Interviewer: How does a binder cover a surface where greasy side chains, charges and backbone groups lie side by side? That is the problem posed by the HPr-rel-A system PqqD family protein from Burkholderiales. The binder is a nanobody, and both chains are numbered sequentially, without an antibody scheme.

Target: MQYAFNSSRFALRGWIGHGGVVYDDADSALYEVSESAFQLLSLLKDRVNHSPDQSGQTTAQTAAHLAGLLIGETPEDTDIALVSSVLDDLRTMGVVTCRSA

Starting nanobody: EVQLVESGGGLVQPGGSLTLSCAASGFTVSSYAMAWYRQAPGKKRELVAYITRSGITGYMDSVKGRFTISRDNAKNSVYLQMNSLRAEDTAVYYCAKMPLIDMFERPHTSSYWGQGTLVTVSS

Predicted structure:
Amino acid sequence: MQYAFNSSRFALRGWIGHGGVVYDDADSALYEVSESAFQLLSLLKDRVNHSPDQSGQTTAQTAAHLAGLLIGETPEDTDIALVSSVLDDLRTMGVVTCRSA
Amino acid sequence: EVQLVESGGGLVQPGGSLTLSCAASGFTVSSYAMAWYRQAPGKKRELVAYITRSGITGYMDSVKGRFTISRDNAKNSVYLQMNSLRAEDTAVYYCAKMPLIDMFERPHTSSYWGQGTLVTVSS
Repeated sequence: MQYAFNSSRFALRGWIGHGGVVYDDADSALYEVSESAFQLLSLLKDRVNHSPDQSGQTTAQTAAHLAGLLIGETPEDTDIALVSSVLDDLRTMGVVTCRSA
Repeated sequence: EVQLVESGGGLVQPGGSLTLSCAASGFTVSSYAMAWYRQAPGKKRELVAYITRSGITGYMDSVKGRFTISRDNAKNSVYLQMNSLRAEDTAVYYCAKMPLIDMFERPHTSSYWGQGTLVTVSS
């Protein structure tokens, strides 16, 4: 599973140490995101929104890769399970999208 | 029971000012991000301003520099100061309690809305 921030429908804004907000342009809904949720979504947004094209090697956006980035070291299975659960909740809300690797 | 009661709307001339108030009950306003929305006749509801739990504010571009959202925790209330009002600001204004997305709890997806207060800007 590779995840991406749904930038065609949602806008993300945040501030280090203060979390952030996600705006759903389709439903005119605003969500506050905690600092940890903001960090996760920022990782997804930065890797997708600023890529010049997809021809330069696919960046792995799996739950395991994202968990490692969030904690700054090799993640344990419990870290990966937590991130995977959060990403699936966000996918159900439409905030993130996913595709098979 | 969560309740949000907006007040302070009315008729005002272009260039005038109004202060909208939102009295909250059933929860503590400082524990949640709060927002003001508006809906003009025949248009969809749009976000106007928000204030996060930590007090960071944001505004839609068309109201930046004219509107100010604030929170008074002692009165459990949220305010929208509206200055330099224009005809296009005419709408019903709604106060809202925003849901939170967190890594350690299931996301809250429920928002609560007040009944709205009408602002009419006309000559």

Designer: The site spans strands, helices and loops. Every structure and effect here is computed by a model that predicts and rates the interface, and none is measured.

Interviewer: In which direction does A33L, in the binder's CDR1, push binding?

Designer: Upward, by prediction. Alanine touches target E32 and makes a backbone hydrogen bond to it. Leucine loses that bond but also reaches target L30, while binder Y37 settles against target S28. The larger side chain probably buries more nonpolar surface. A33L joins the working design.

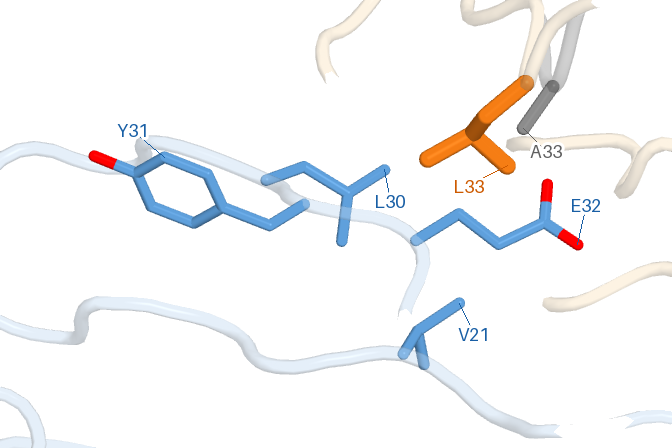
A33L, with the old side chain gray, the new one orange, and target V21, L30, Y31 and E32 blue. The close-ups each come from a single predicted structure, whose polar contacts are dashed; the text follows the consensus of the predictions, so the two can differ.

Interviewer: Suppose L33K comes next. Is that an upgrade?

Designer: No, a large predicted downgrade. Leucine's packing on target L30 and E32 gives way to no reliable binding arrangement. Although E32 is acidic, burying a charge beside L30 may cost too much.

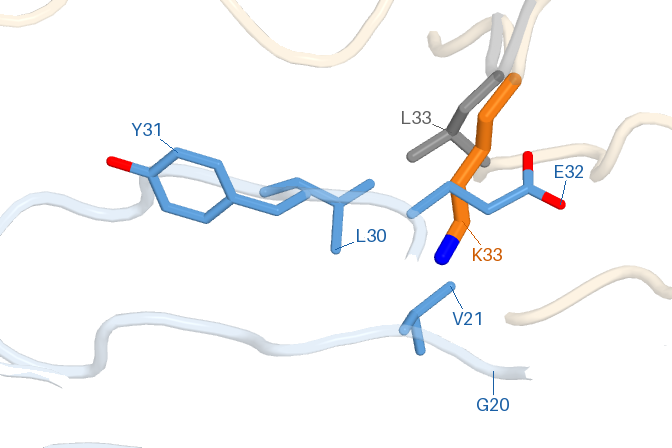
L33K overlaid on the earlier pose, near target V21, L30 and E32.

Interviewer: Rank T52G, in CDR2, against the working design.

Designer: The working design is expected to bind far more strongly. Threonine rests against target E32, whereas glycine hardly reaches it, and binder S54 loses its hydrogen bond to target H18. Glycine may leave the loop too flexible.

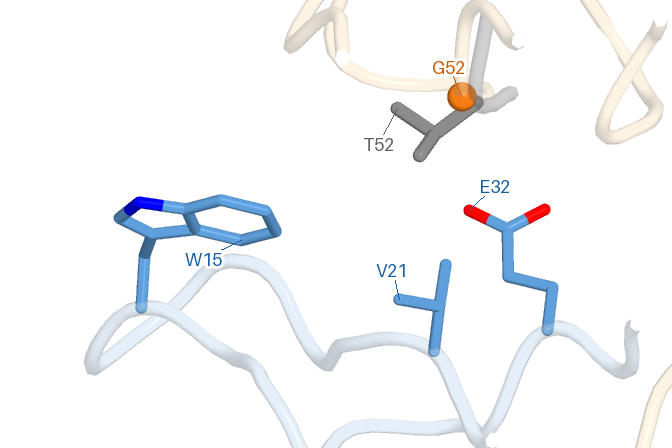
T52G with target W15, V21 and E32.

Interviewer: Could A35F cost the binder some grip?

Designer: Yes, the modelled grip loosens greatly. This CDR1 alanine has no consistent target contact, yet phenylalanine leaves the complex without a dependable pose. Lost contacts cannot explain that, but the ring may crowd its neighbours.

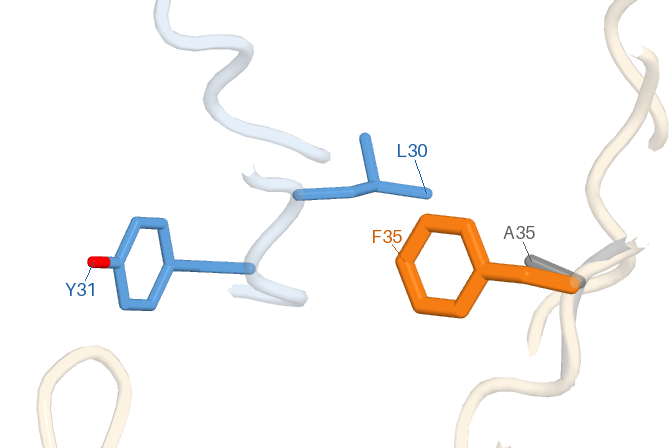
A35F overlaid on the earlier pose, near target L30 and Y31.

Interviewer: Is L33D better, worse or the same for binding?

Designer: Far worse, in the prediction. Without leucine against target L30 and E32, no convincing placement emerges. Aspartate could repel E32, but lysine fares badly too, so the shared problem is probably charge in a nonpolar spot. Leucine stays.

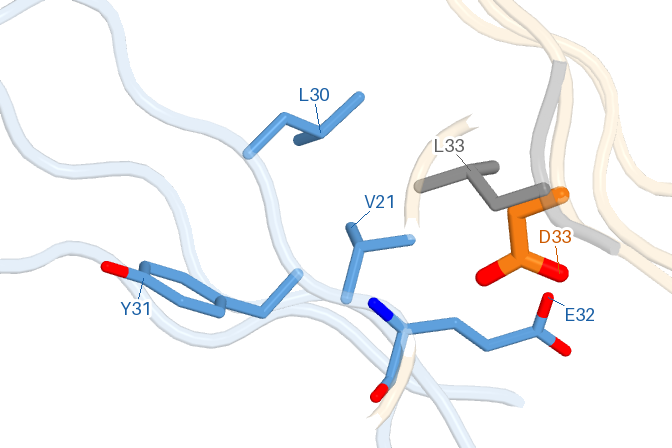
L33D overlaid on the earlier pose, near target L30, Y31 and E32.

Interviewer: Would Y50A make a stronger or weaker candidate?

Designer: Much weaker, the model suggests. This CDR2 tyrosine lies across target W15, V21 and L30. With alanine the pose becomes uncertain, presumably because a methyl group cannot cover that hydrophobic patch.

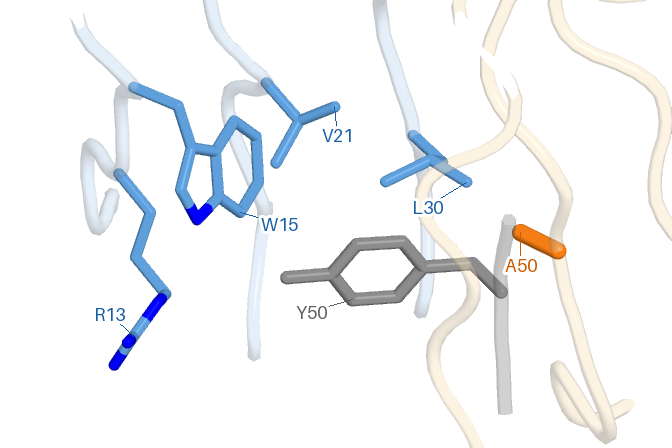
Y50A with target R13, W15, V21 and L30.

Interviewer: Which way does Y50R move binding?

Designer: Sharply downward, as computed, again with no trustworthy pose. Arginine has length, but seems a poor replacement for an aromatic ring on target W15, V21 and L30, and it brings positive charge near target R13.

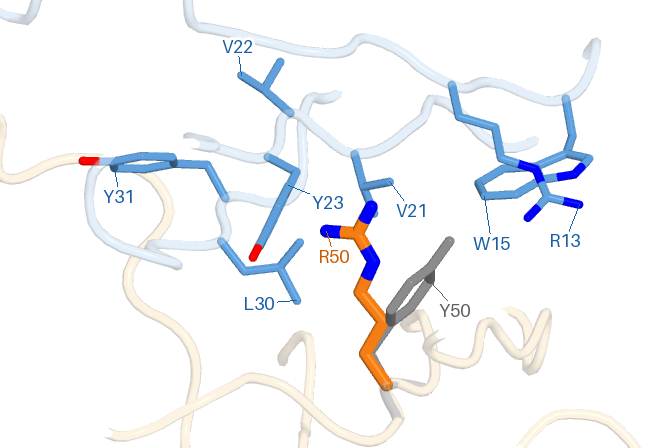
Y50R overlaid on the earlier pose, near target R13, W15, V21 and L30.

Interviewer: Would swapping in T52K be an upgrade?

Designer: No, a steep downgrade is predicted. Threonine's contact with target E32 gives way to an unresolved complex. Lysine could in principle pair with that glutamate, but may be too long for the space.

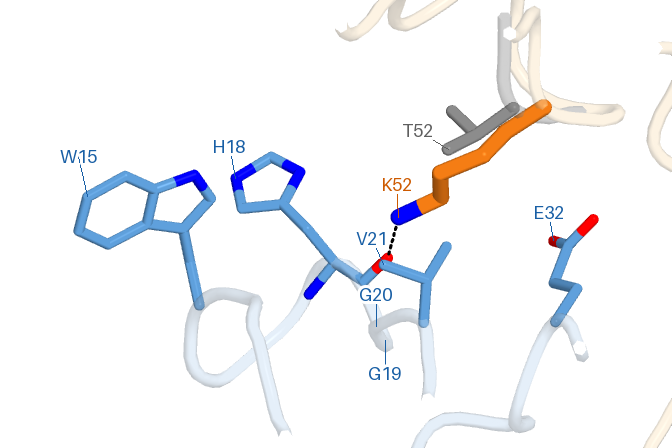
T52K with target W15, H18, V21 and E32.

Interviewer: Which binds more strongly, M103F in CDR3 or the working design?

Designer: The working design, by prediction. Methionine sits among S36, A37, L40 and V86 on the target's helices. Phenylalanine keeps them all and adds target L70, so the contacts alone do not explain the decline. A flexible chain may fit better than a rigid ring.

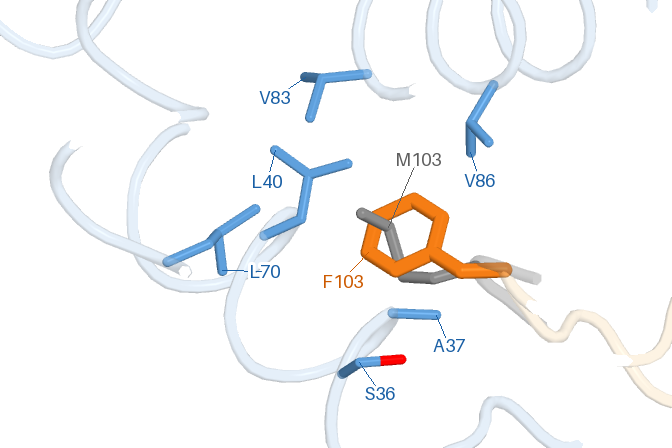
M103F with target S36, A37, L40, L70 and V86.

Interviewer: Could T52R loosen the grip?

Designer: Yes, severely in the model. Where threonine simply touches target E32, arginine adds a salt bridge, contacts target G20 and V21, and hydrogen bonds to the backbone of target H18. However, binder S54 and I56 both lose hold of H18. Together with glycine and lysine, this suggests that compact threonine helps seat the loop, and it stays.

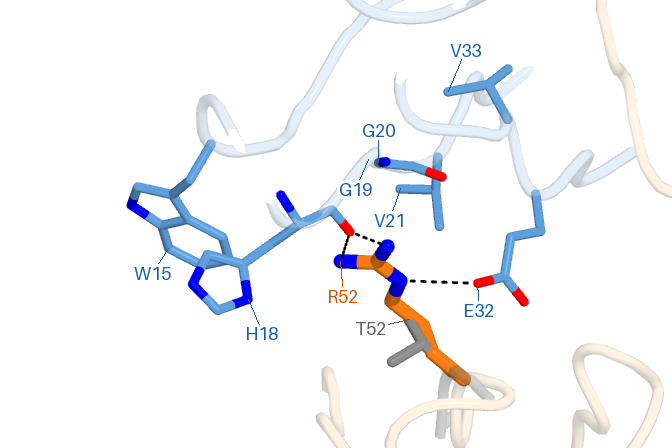
T52R with target H18, G20, V21 and E32.

Interviewer: Is L100D, in CDR3, better, worse or the same?

Designer: About the same in predicted binding. Leucine touches target E32 and V33, and aspartate only E32. Binder D102 also loses its hydrogen bond to target S34, and binder M103 its contact with target L40. Why these losses cost so little is unclear. The working design keeps leucine.

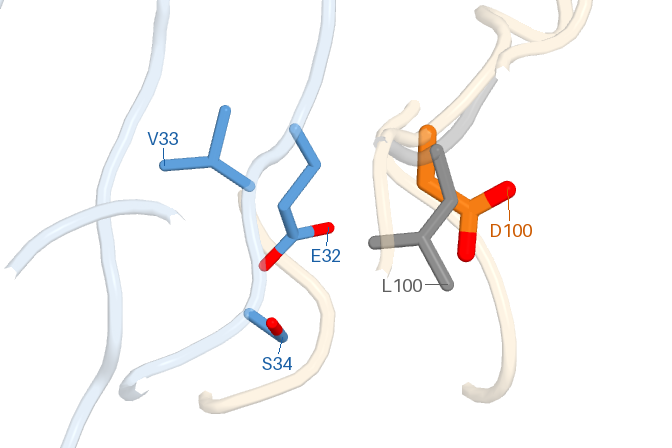
L100D with target E32, V33 and S34.

Interviewer: Would its neighbour, P99L, give a stronger or weaker candidate?

Designer: Far weaker, the prediction says. Proline leans on target Y31 while its backbone hydrogen bonds to that of target E32. Leucine yields no credible pose, perhaps because the proline ring shapes CDR3 for this pairing.

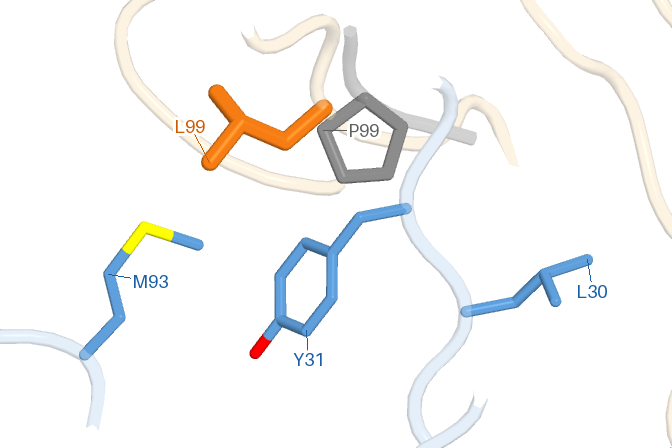
P99L with target L30, Y31 and M93.

Interviewer: In which direction does F104Y push binding?

Designer: Upward, as modelled. Both rings at this CDR3 position contact target L82, so the contacts do not account for the gain. The hydroxyl may suit a partly exposed edge. F104Y is carried forward alongside A33L.

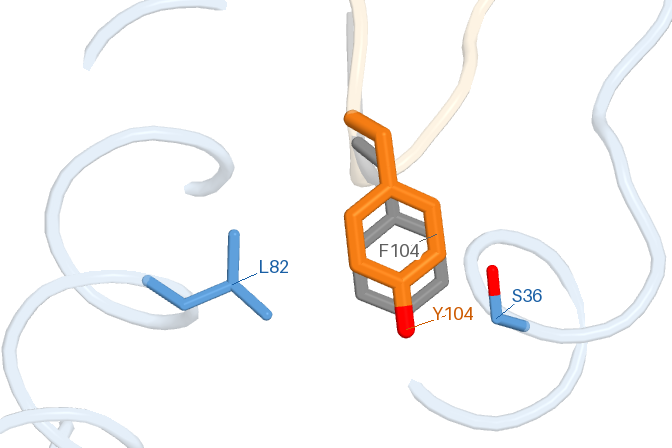
F104Y with target S36 and L82.

Interviewer: Suppose the next substitution is I101P. An upgrade?

Designer: No, a major predicted downgrade, with no reliable placement. This CDR3 isoleucine nestles among target Y31, V33, L90 and M93, and pairs its backbone with target E32 and S34. Proline lacks both its reach and an amide hydrogen, so packing and pairing probably suffer together.

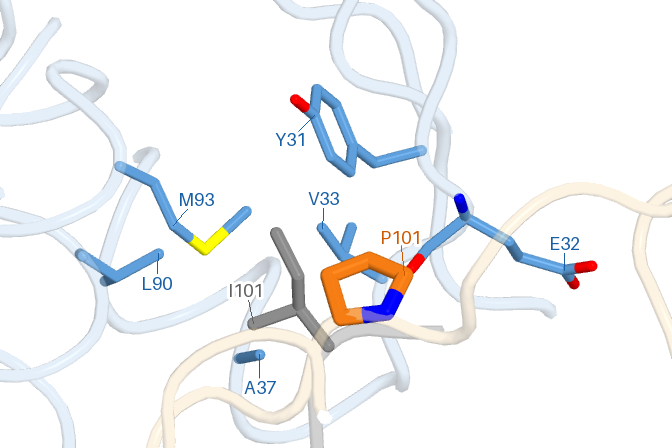
I101P overlaid on the earlier pose, near target Y31, V33, L90 and M93.

Interviewer: How does P99Y rank against the working design?

Designer: The working design has much the stronger computed binding. Tyrosine keeps target Y31 and adds target M93, but the backbone bond to target E32 disappears. Binder Y37 gains a hydrogen bond to the backbone of target L30, while binder L33 and M103 lose target Y31 and A37, respectively. As with leucine, the loop may miss proline's constraint.

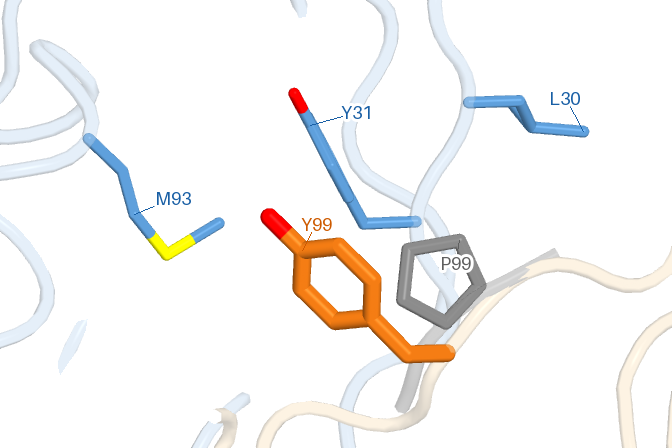
P99Y with target L30, Y31 and M93.

Interviewer: Could S54Y, in CDR2, cost some grip?

Designer: No, the predicted grip tightens. Serine touches target H18 and hydrogen bonds to it, whereas tyrosine only packs there. Elsewhere, hydrogen bonds involving backbone form from binder L33, Y37 and L47 to target E32, L30 and S28, respectively. Target E32 loses its contact with binder T52 and its bond to the backbone of binder R53. The gain may come from the ring or from this wider resettling. S54Y is kept.

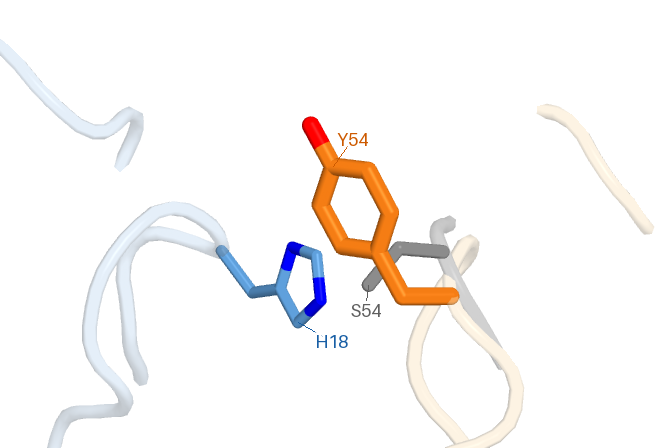
S54Y with target H18.

Interviewer: Which design comes out best across the trials?

Designer: A33L+F104Y+S54Y, which is predicted to bind far better than the start.

Its sequence is: EVQLVESGGGLVQPGGSLTLSCAASGFTVSSYLMAWYRQAPGKKRELVAYITRYGITGYMDSVKGRFTISRDNAKNSVYLQMNSLRAEDTAVYYCAKMPLIDMYERPHTSSYWGQGTLVTVSS

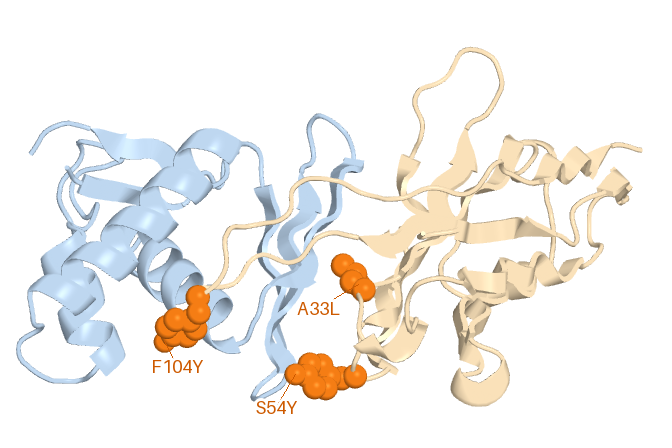
The final complex, with the target pale blue, the binder pale orange and the A33L+F104Y+S54Y side chains as orange spheres.

Interviewer: What does this target want from a binder?

Designer: The predictions favor nonpolar cover for the target's strands, with binder L33 and aromatic Y50 around target V21 and L30. In CDR3 they favor P99 and I101, whose backbones pair with the target's, then methionine at 103 and tyrosine at 104 against the helices. In CDR2 they favor compact T52, and tyrosine at 54 beside target H18. Binder position 100 accepts either leucine or aspartate.

On the binder, they disfavor charge at 33, bulk at 35, loss of the ring at 50, glycine or long basic chains at 52, replacing proline at 99, proline at 101 and phenylalanine at 103. An added contact or salt bridge is no guarantee of stronger predicted binding, especially when neighbouring residues lose their hold.